Substitutions in a nanobody against a Nonomuraea DUF5988 family protein

The surface this nanobody covers on its target, a DUF5988 family protein from Nonomuraea, is made of short strands and their adjoining loops, where aliphatic side chains and prolines lie close to charged groups. All structures and binding outcomes here are computed predictions, and none comes from an assay.

Target sequence: MTVPSFNGSSSAVPPRSRREPVEVALEGGPADVPRTLHVMHDVVSAGKIKIPRNGGYEHFERVSVSVDSADPPIFRWTTRTKVAE

Starting nanobody: QVQLVESGGGLVQAGDSLRLSCAASGRSVSDYNIAWFRQAPGKEREFVAAILTRLGIMYYADSVRGRFTISKDNAKNTVNLRMNSLKSEDTAIYYCAAVSLRSSFISGIEGLYDYWGQGTQVTVSS

In silico complex, binder last:
């Protein structure tokens, strides 16, 4: 039976549509790309991050699938793409 | 030609919170990547936080991570810096800066930013 407070049971459910940015860790790639970013939740859900850099993008993909949420999700560098001149 | 005006600075006590706003005119904040820098007396200007407005990516200097939050408000055409748990070492003039999306890089290097506001003073007393 839920507590009749009807208010107090929602201990940790953030609003899904307007959520706080999520801290993520980046591994690999160029040294000048920051190792910690905060990204909007839908970016984490997509499992891919692209960072604009030097006329192109550095691509990172989420590597963890079943890790408990204590640590930030890890995204690992996969490739670089260039923007055509 | 975007023009940037900072506001929200003031005198506060250590432990307080403060919210700075960077209001853009001429263009939408979403056409730029926006950063906050700060300069304490006698020190070089240093990076505080950046937002890549269309990618939804935010980056913070280590000294402020966990205490400061950068965000955009499209309705008001502003980028805001919420500063919690302020310390005396946060005393500085805070500047917002912008660079166009086409050449942007997520970086704390001030030379990459083309447009700058005049700054707003934040003073944190103990």

Residues are numbered sequentially along each chain, with no antibody scheme. At the start, CDR2 provides most of the interface. Binder G56 and M58 form backbone hydrogen bonds with target M40 and H38, respectively. Binder L52 and L55 rest on target P52, while binder I57 and Y59 cover target L37. Framework Y60 and R65 also reach target H38. Every substitution is in the binder, and each mutant is built on and compared with the current lead, initially this starting design.

1. With I57E, M58Y and S104D introduced, the predicted verdict is a large loss of binding, and no reliable pose emerges. Binder I57 had covered target L37 and V39, M58 lay against target P21 and H38, and S104 only grazed target P52 and R53. A carboxylate on that aliphatic patch is plausibly costly, although the other changes may contribute.

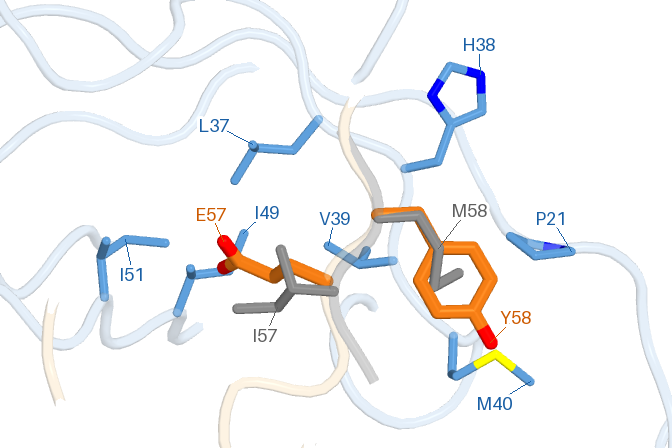
I57E and M58Y on the earlier pose near target L37, H38 and V39, with old side chains gray, new ones orange and target residues blue. In every panel, a dashed line is a polar contact in that particular model; a bond that most other predictions lack is treated as absent in the text.

2. When F105H, S107L and G108P are modeled, the complex is stabilized. Binder H105 brushes target P52 and N54, much as the phenylalanine brushed P52 and R53. L107 now just reaches target D32, and position 108 still has no lasting contact. The notable gain is a backbone hydrogen bond from unchanged binder I106 to target P52, suggesting that CDR3 settles better against this strand. This mutant becomes the current lead.

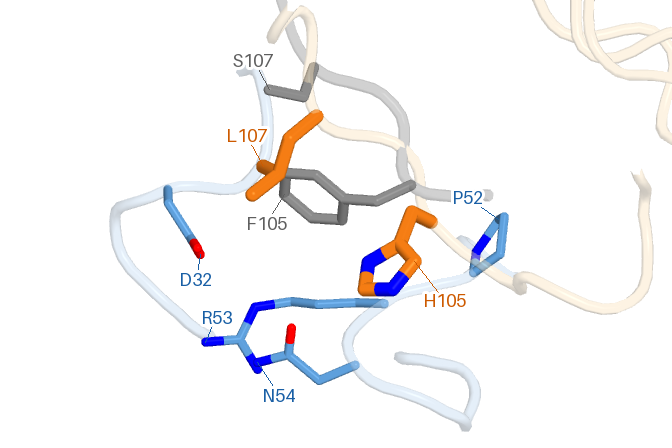
F105H and S107L beside target D32, P52, R53 and N54.

3. The computed call for I57R with S104I is that binding falls sharply, leaving no dependable pose. In the lead, binder I57 sits on target L37 and I51, and S104 on target G55. Arginine brings charge to a greasy site, and a branched isoleucine may crowd the target's glycine loop. Either could be responsible.

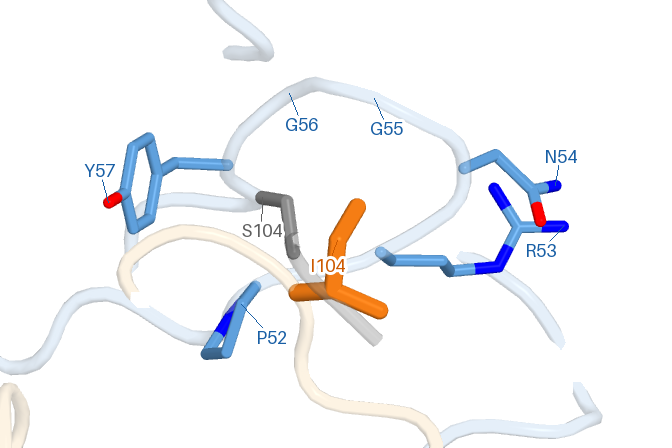
S104I laid onto the earlier pose, near target N54, G55 and G56.

4. Predicted binding by the L52F, M58Q, Y59A mutant trails the lead by a wide margin, and the complex cannot be placed with confidence. Binder L52 had touched target P52, M58 target P21 and H38, and Y59 target P34 and L37. Removing the tyrosine ring and making position 58 polar probably strips away much of the hydrophobic cover.

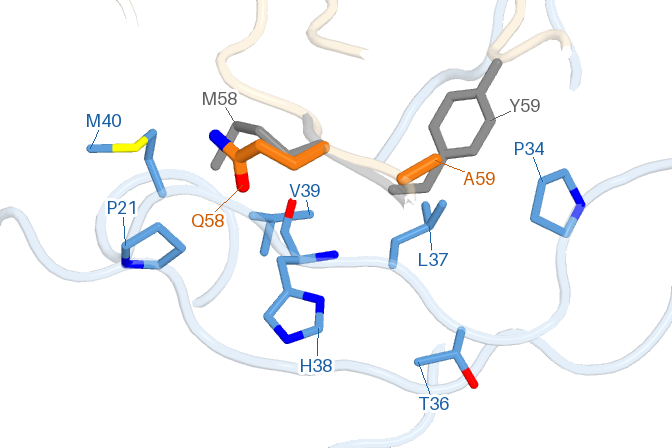
M58Q and Y59A laid onto the earlier pose, near target P21, P34, L37 and H38.

5. L55I and Y59V, in CDR2, greatly weaken modeled binding. Binder L55 lay firmly on target K50 and P52, whereas isoleucine only skims target V43 and K50. V59 still meets target P34 and L37, though with a smaller side chain. Both replacements are hydrophobic, so shape and reach seem to matter as well.

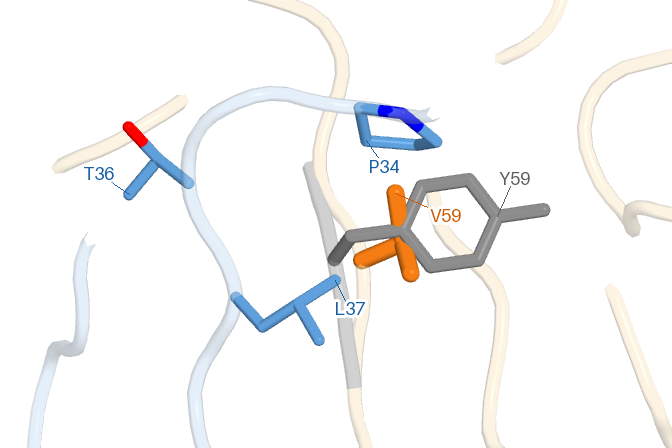
Y59V with target P34, T36 and L37.

6. What G56A and M58F produce is weaker predicted binding. Binder F58 keeps the methionine's contacts and its backbone bond to target H38, and adds packing on target M40. A56, however, loses the glycine's backbone bond to M40 and only lightly touches target H38 through M40. That lost bond is the likelier cost, perhaps because a methyl group disturbs the close approach of the chains.

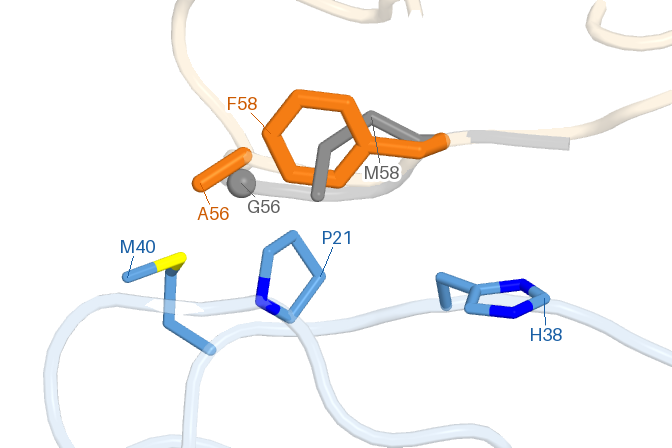
M58F and G56A with target P21, H38 and M40.

7. If R54G, I106Q and L112V go in, the prediction is improved binding. Binder positions 54 and 112 have no persistent target contact before or after. Position 106 gives up packing on target P34, I51 and P52, and its backbone bond to P52, to lie against target N54 and hydrogen bond to its backbone. Binder H105 gains backbone bonds to target R53 and N54, and M58 adds target V39. CDR3 appears to trade hydrophobic contact for polar pairing, though no single substitution can be credited. The mutant takes over as the current lead.

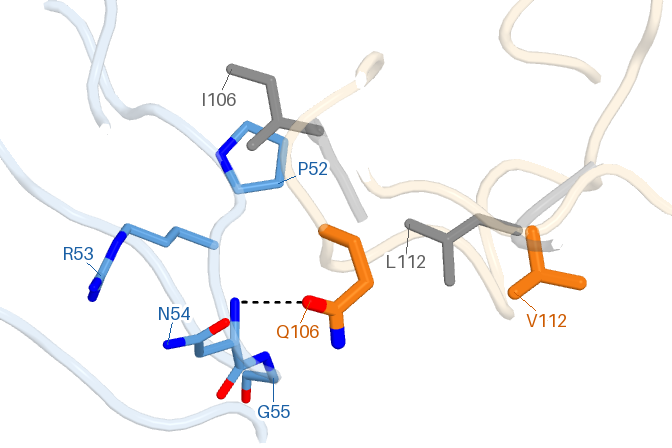
I106Q and L112V, with the old binder laid onto the new pose, and target P52 through G55.

8. Modeling L55R with E110W strongly destabilizes the complex. Binder R55 exchanges leucine's packing on target K50 and P52 for packing and a hydrogen bond with target Y57, but brings positive charge close to K50. W110 removes an acid from beside target D32 and scarcely touches it, and binder Q106 gains a hydrogen bond to target N54. The lost packing and new repulsion at position 55 probably outweigh these gains.

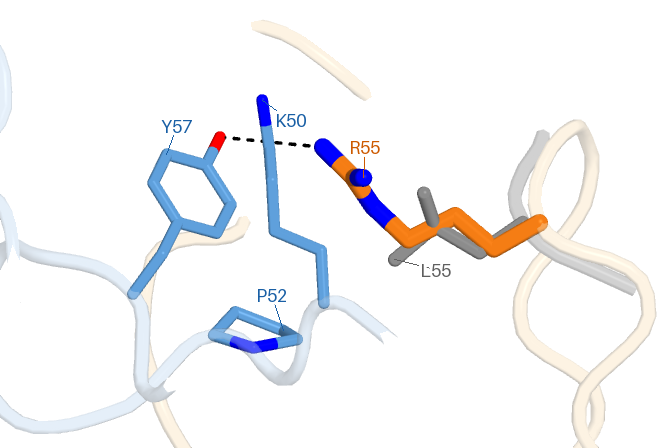
L55R with target K50, P52 and Y57.

9. For L52F, S104T and L107H, computed binding is far down. Binder F52 still rests on target P52, T104 gains a backbone bond to target G55, and H107 hydrogen bonds to target D32. Binder Q106 and P108 also add contacts. But position 107 loses the lead's packing on target R53 and backbone bond to P52, and binder H105 loses its backbone bonds to target R53, N54 and G55. The new contacts seem a poor substitute for that pairing.

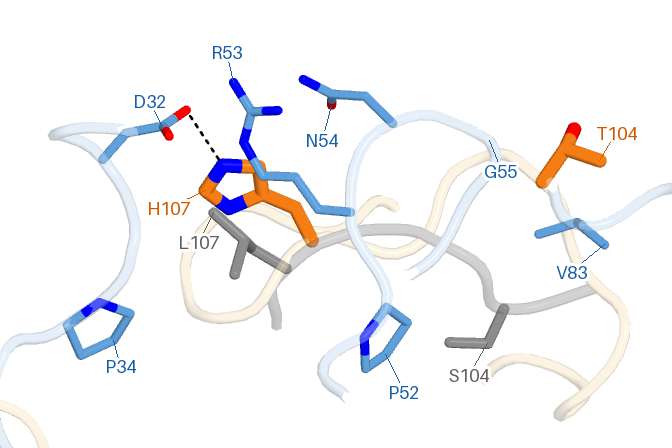
L107H and S104T with target D32, P52, R53 and G55.

10. The G56S, Y59R, E110S mutant falls well short of the lead in predicted binding and has no trustworthy pose. S110 should relieve repulsion with target D32. Yet serine adds a side chain where binder G56 bonds to target M40, and arginine replaces a ring lying on target P34, L37 and I51. Any relief is apparently overwhelmed.

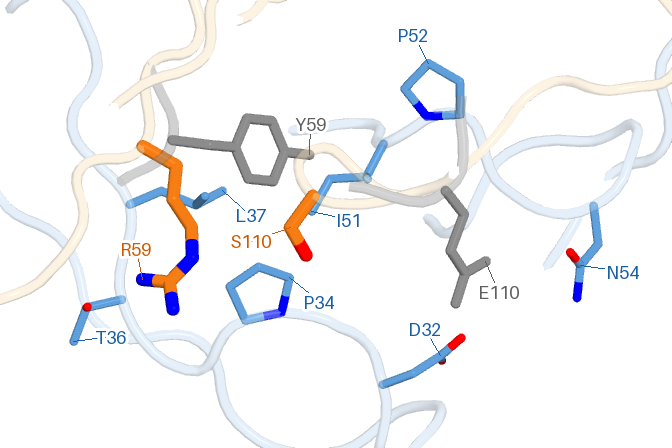
Y59R and E110S with target D32, P34, L37 and I51.

11. L55Y and Y59R, both in CDR2, severely weaken predicted binding, again without a credible pose. Tyrosine may be too bulky for leucine's place on target K50 and P52, and arginine is an unlikely partner for the nonpolar patch under binder Y59. Their effects cannot be separated.

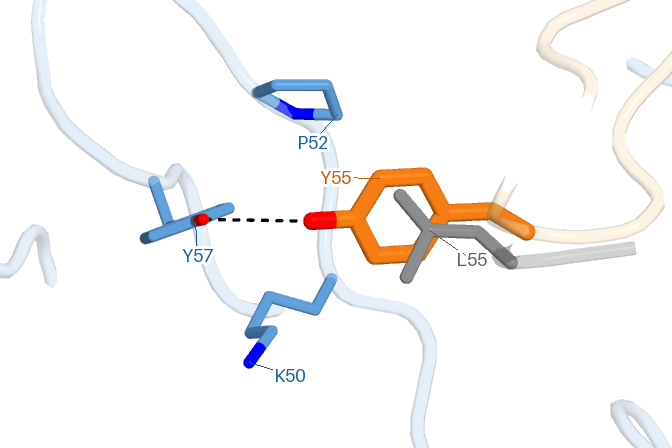
L55Y with target K50, P52 and Y57.

12. L101P with S104P yields essentially unaltered binding in the model. Neither proline makes lasting contact with the target, and binder S104 had only grazed target P52. Binder H105 gains packing on target P52 and Y57 but loses its backbone bond to R53, while Q106 loses its hold on target N54. These changes may cancel, and the lead stays.

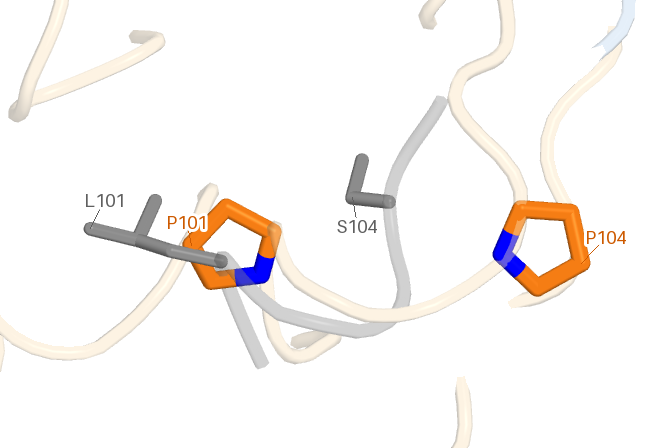
S104P and L101P, with the old binder laid onto the new pose and no target residue close enough to draw.

13. Introducing I57N and L107Q brings a large predicted impairment, with no well-defined pose. Binder I57 had covered target L37, and L107 lay against target D32 and R53 while bonding to the backbone of P52. Both become amides. As with glutamate and arginine, a polar residue at position 57 plausibly leaves L37 without a suitable partner.

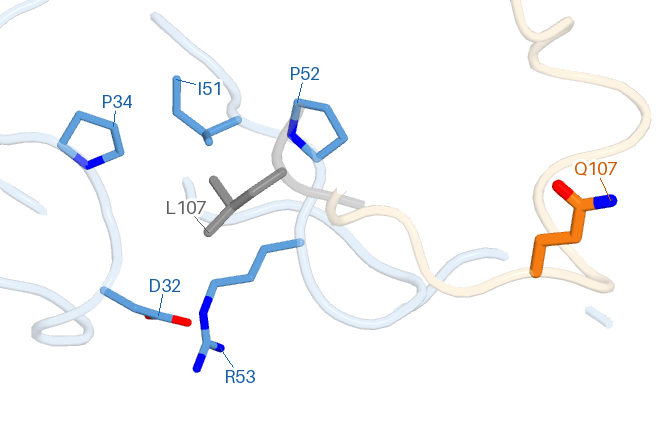
L107Q laid onto the earlier pose, near target D32, P52 and R53.

14. When H105F, Q106L and L107S are modeled, the complex is much less stable and the pose shifts. Binder H105 had bonded along target R53 to G55 and packed on V83, whereas F105 merely brushes target P52. L106 leaves target N54 for glancing contact with P34 and L37, and S107 disengages. Binder L55 also loses target K50. This CDR3 segment seems to help hold the whole interface in place.

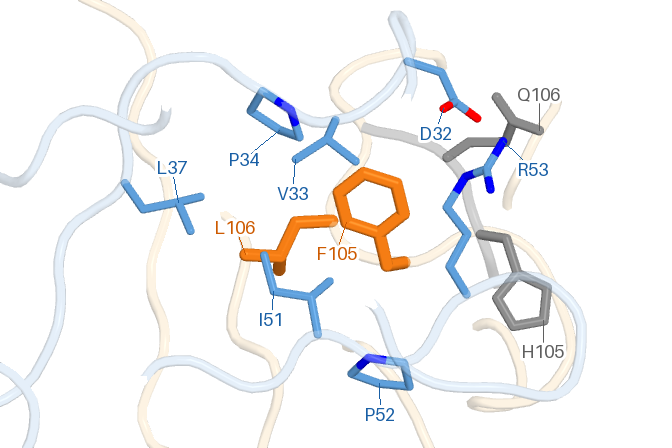
H105F and Q106L, with the old binder laid onto the new pose, near target P34, L37 and P52.

15. The call for L101P with E110N is that predicted binding goes up. Binder E110 had placed its negative charge near target D32, and neutral asparagine touches that residue lightly without the repulsion. Position 101 remains off the target, and binder H105 gains packing on target Y57. Charge relief is the natural inference, since L101P brought no net gain alongside S104P, but neither change is tested alone. This mutant is now the current lead.

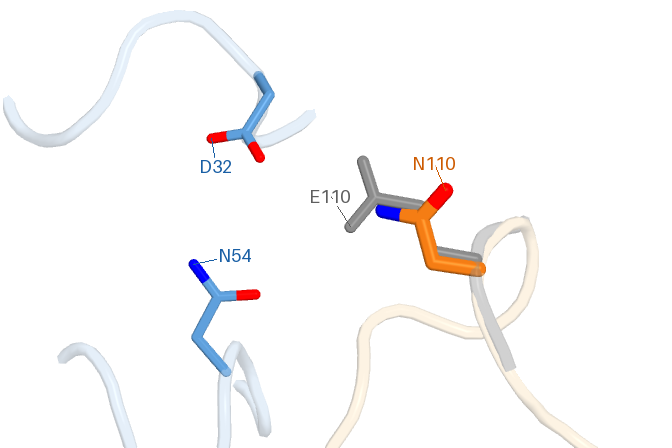
E110N with target D32 and N54.

16. Computed binding by the L52S, G56D, L107E mutant lags far behind the lead, and no convincing pose is found. Serine shrinks the side chain covering target P52, and aspartate burdens the glycine site at target M40. Glutamate puts an acid where binder L107 lay against target D32. Each is a plausible liability.

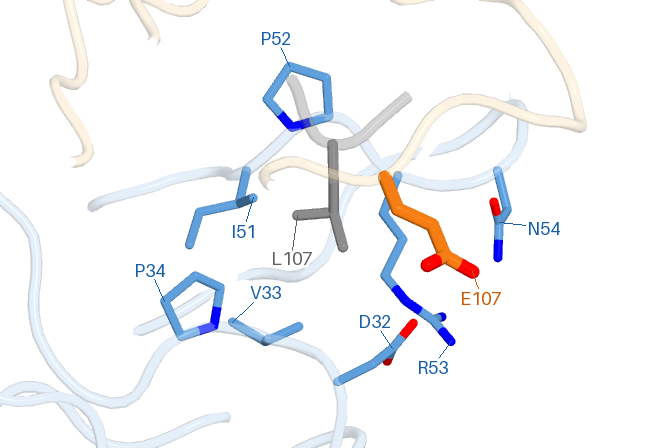
L107E with target D32, P52 and R53.

17. L52Y, G56V and H105D, spanning CDR2 and CDR3, weaken predicted binding. Binder Y52 stays on target P52. V56 packs on target M40 but loses the backbone bond, as alanine did. D105 keeps the backbone bonds to target R53 through G55, so these do not require histidine, but it loses packing on target Y57 and V83. Binder L55 slides from target K50 to V43. The cost may be shared across both loops.

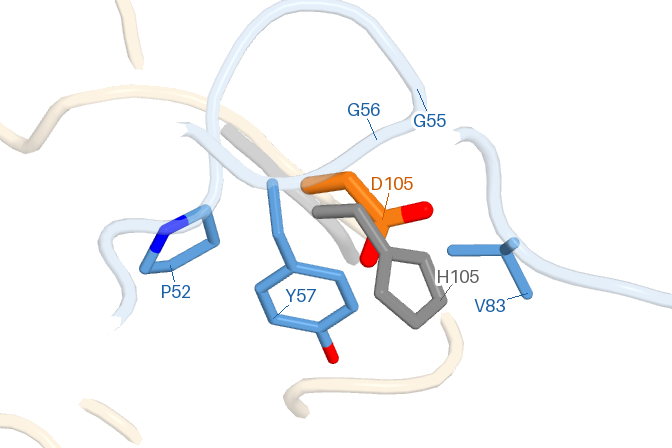
H105D with target G55, Y57 and V83.

18. What L55R, Y59S and N110R give is much weaker modeled binding, in a shifted pose. Binder R55 leaves target K50 and only skims M40, and S59 keeps faint contact with target P34 and L37. R110 forms no lasting contact with target D32, despite the opposite charge. Binder R65 gains a salt bridge to target E23, but H105 loses backbone bonds to target R53 and G55. Losing the CDR2 packing probably unseats the binder.

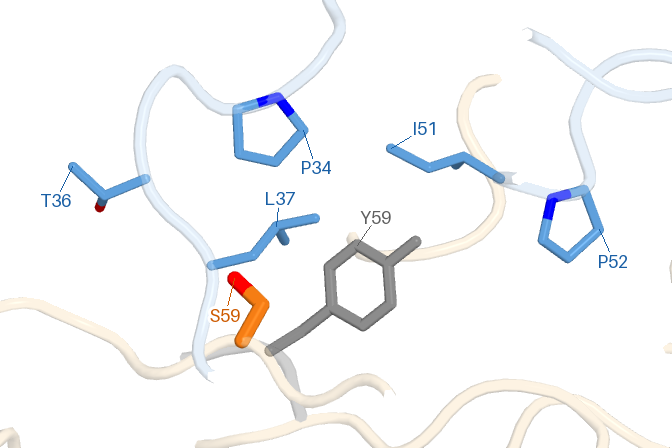
Y59S with target P34, T36 and L37.

The best design overall is mutant 15, which carries R54G, L101P, F105H, I106Q, S107L, G108P, E110N and L112V. It is predicted to bind far better than the start, with a confidently modeled interface.

Final nanobody: QVQLVESGGGLVQAGDSLRLSCAASGRSVSDYNIAWFRQAPGKEREFVAAILTGLGIMYYADSVRGRFTISKDNAKNTVNLRMNSLKSEDTAIYYCAAVSPRSSHQLPINGVYDYWGQGTQVTVSS

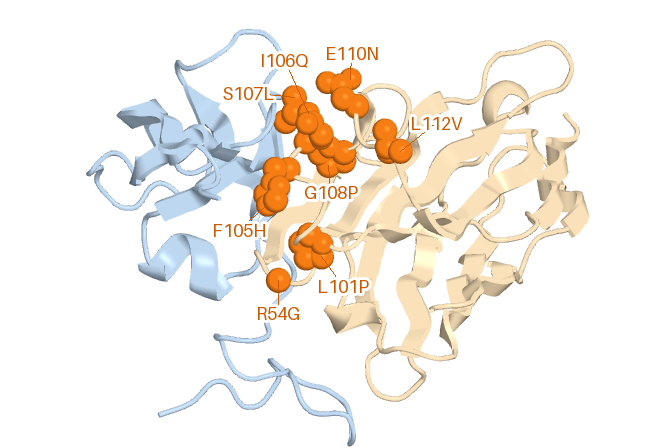
The whole final complex, with the target pale blue, the binder pale orange and side chains that differ from the start as orange spheres.

The predictions favor a binder that pairs with the target's backbone in two places, with the caveat that substitutions were always tested in groups. In CDR2, they favor glycine at 56, bonding to target M40, and methionine at 58, bonding to target H38 while covering P21, V39 and M40. Around these, they favor the original nonpolar side chains: binder L52 on target P52, L55 on target K50, I57 on target L37, and the Y59 ring on target P34 and L37.

In CDR3, the favored arrangement has binder H105 bonding along target R53 to G55 and packing on Y57 and V83, Q106 bonding to the backbone of target N54, and L107 bonding to target P52 while lying against D32 and R53. A neutral residue at binder position 110 appears to suit target D32. The predictions argue against any side chain at binder 56, polar residues at 57, small or charged ones at 59, positive charge near target K50, negative charge near target D32, and changes that break the CDR3 backbone pairing.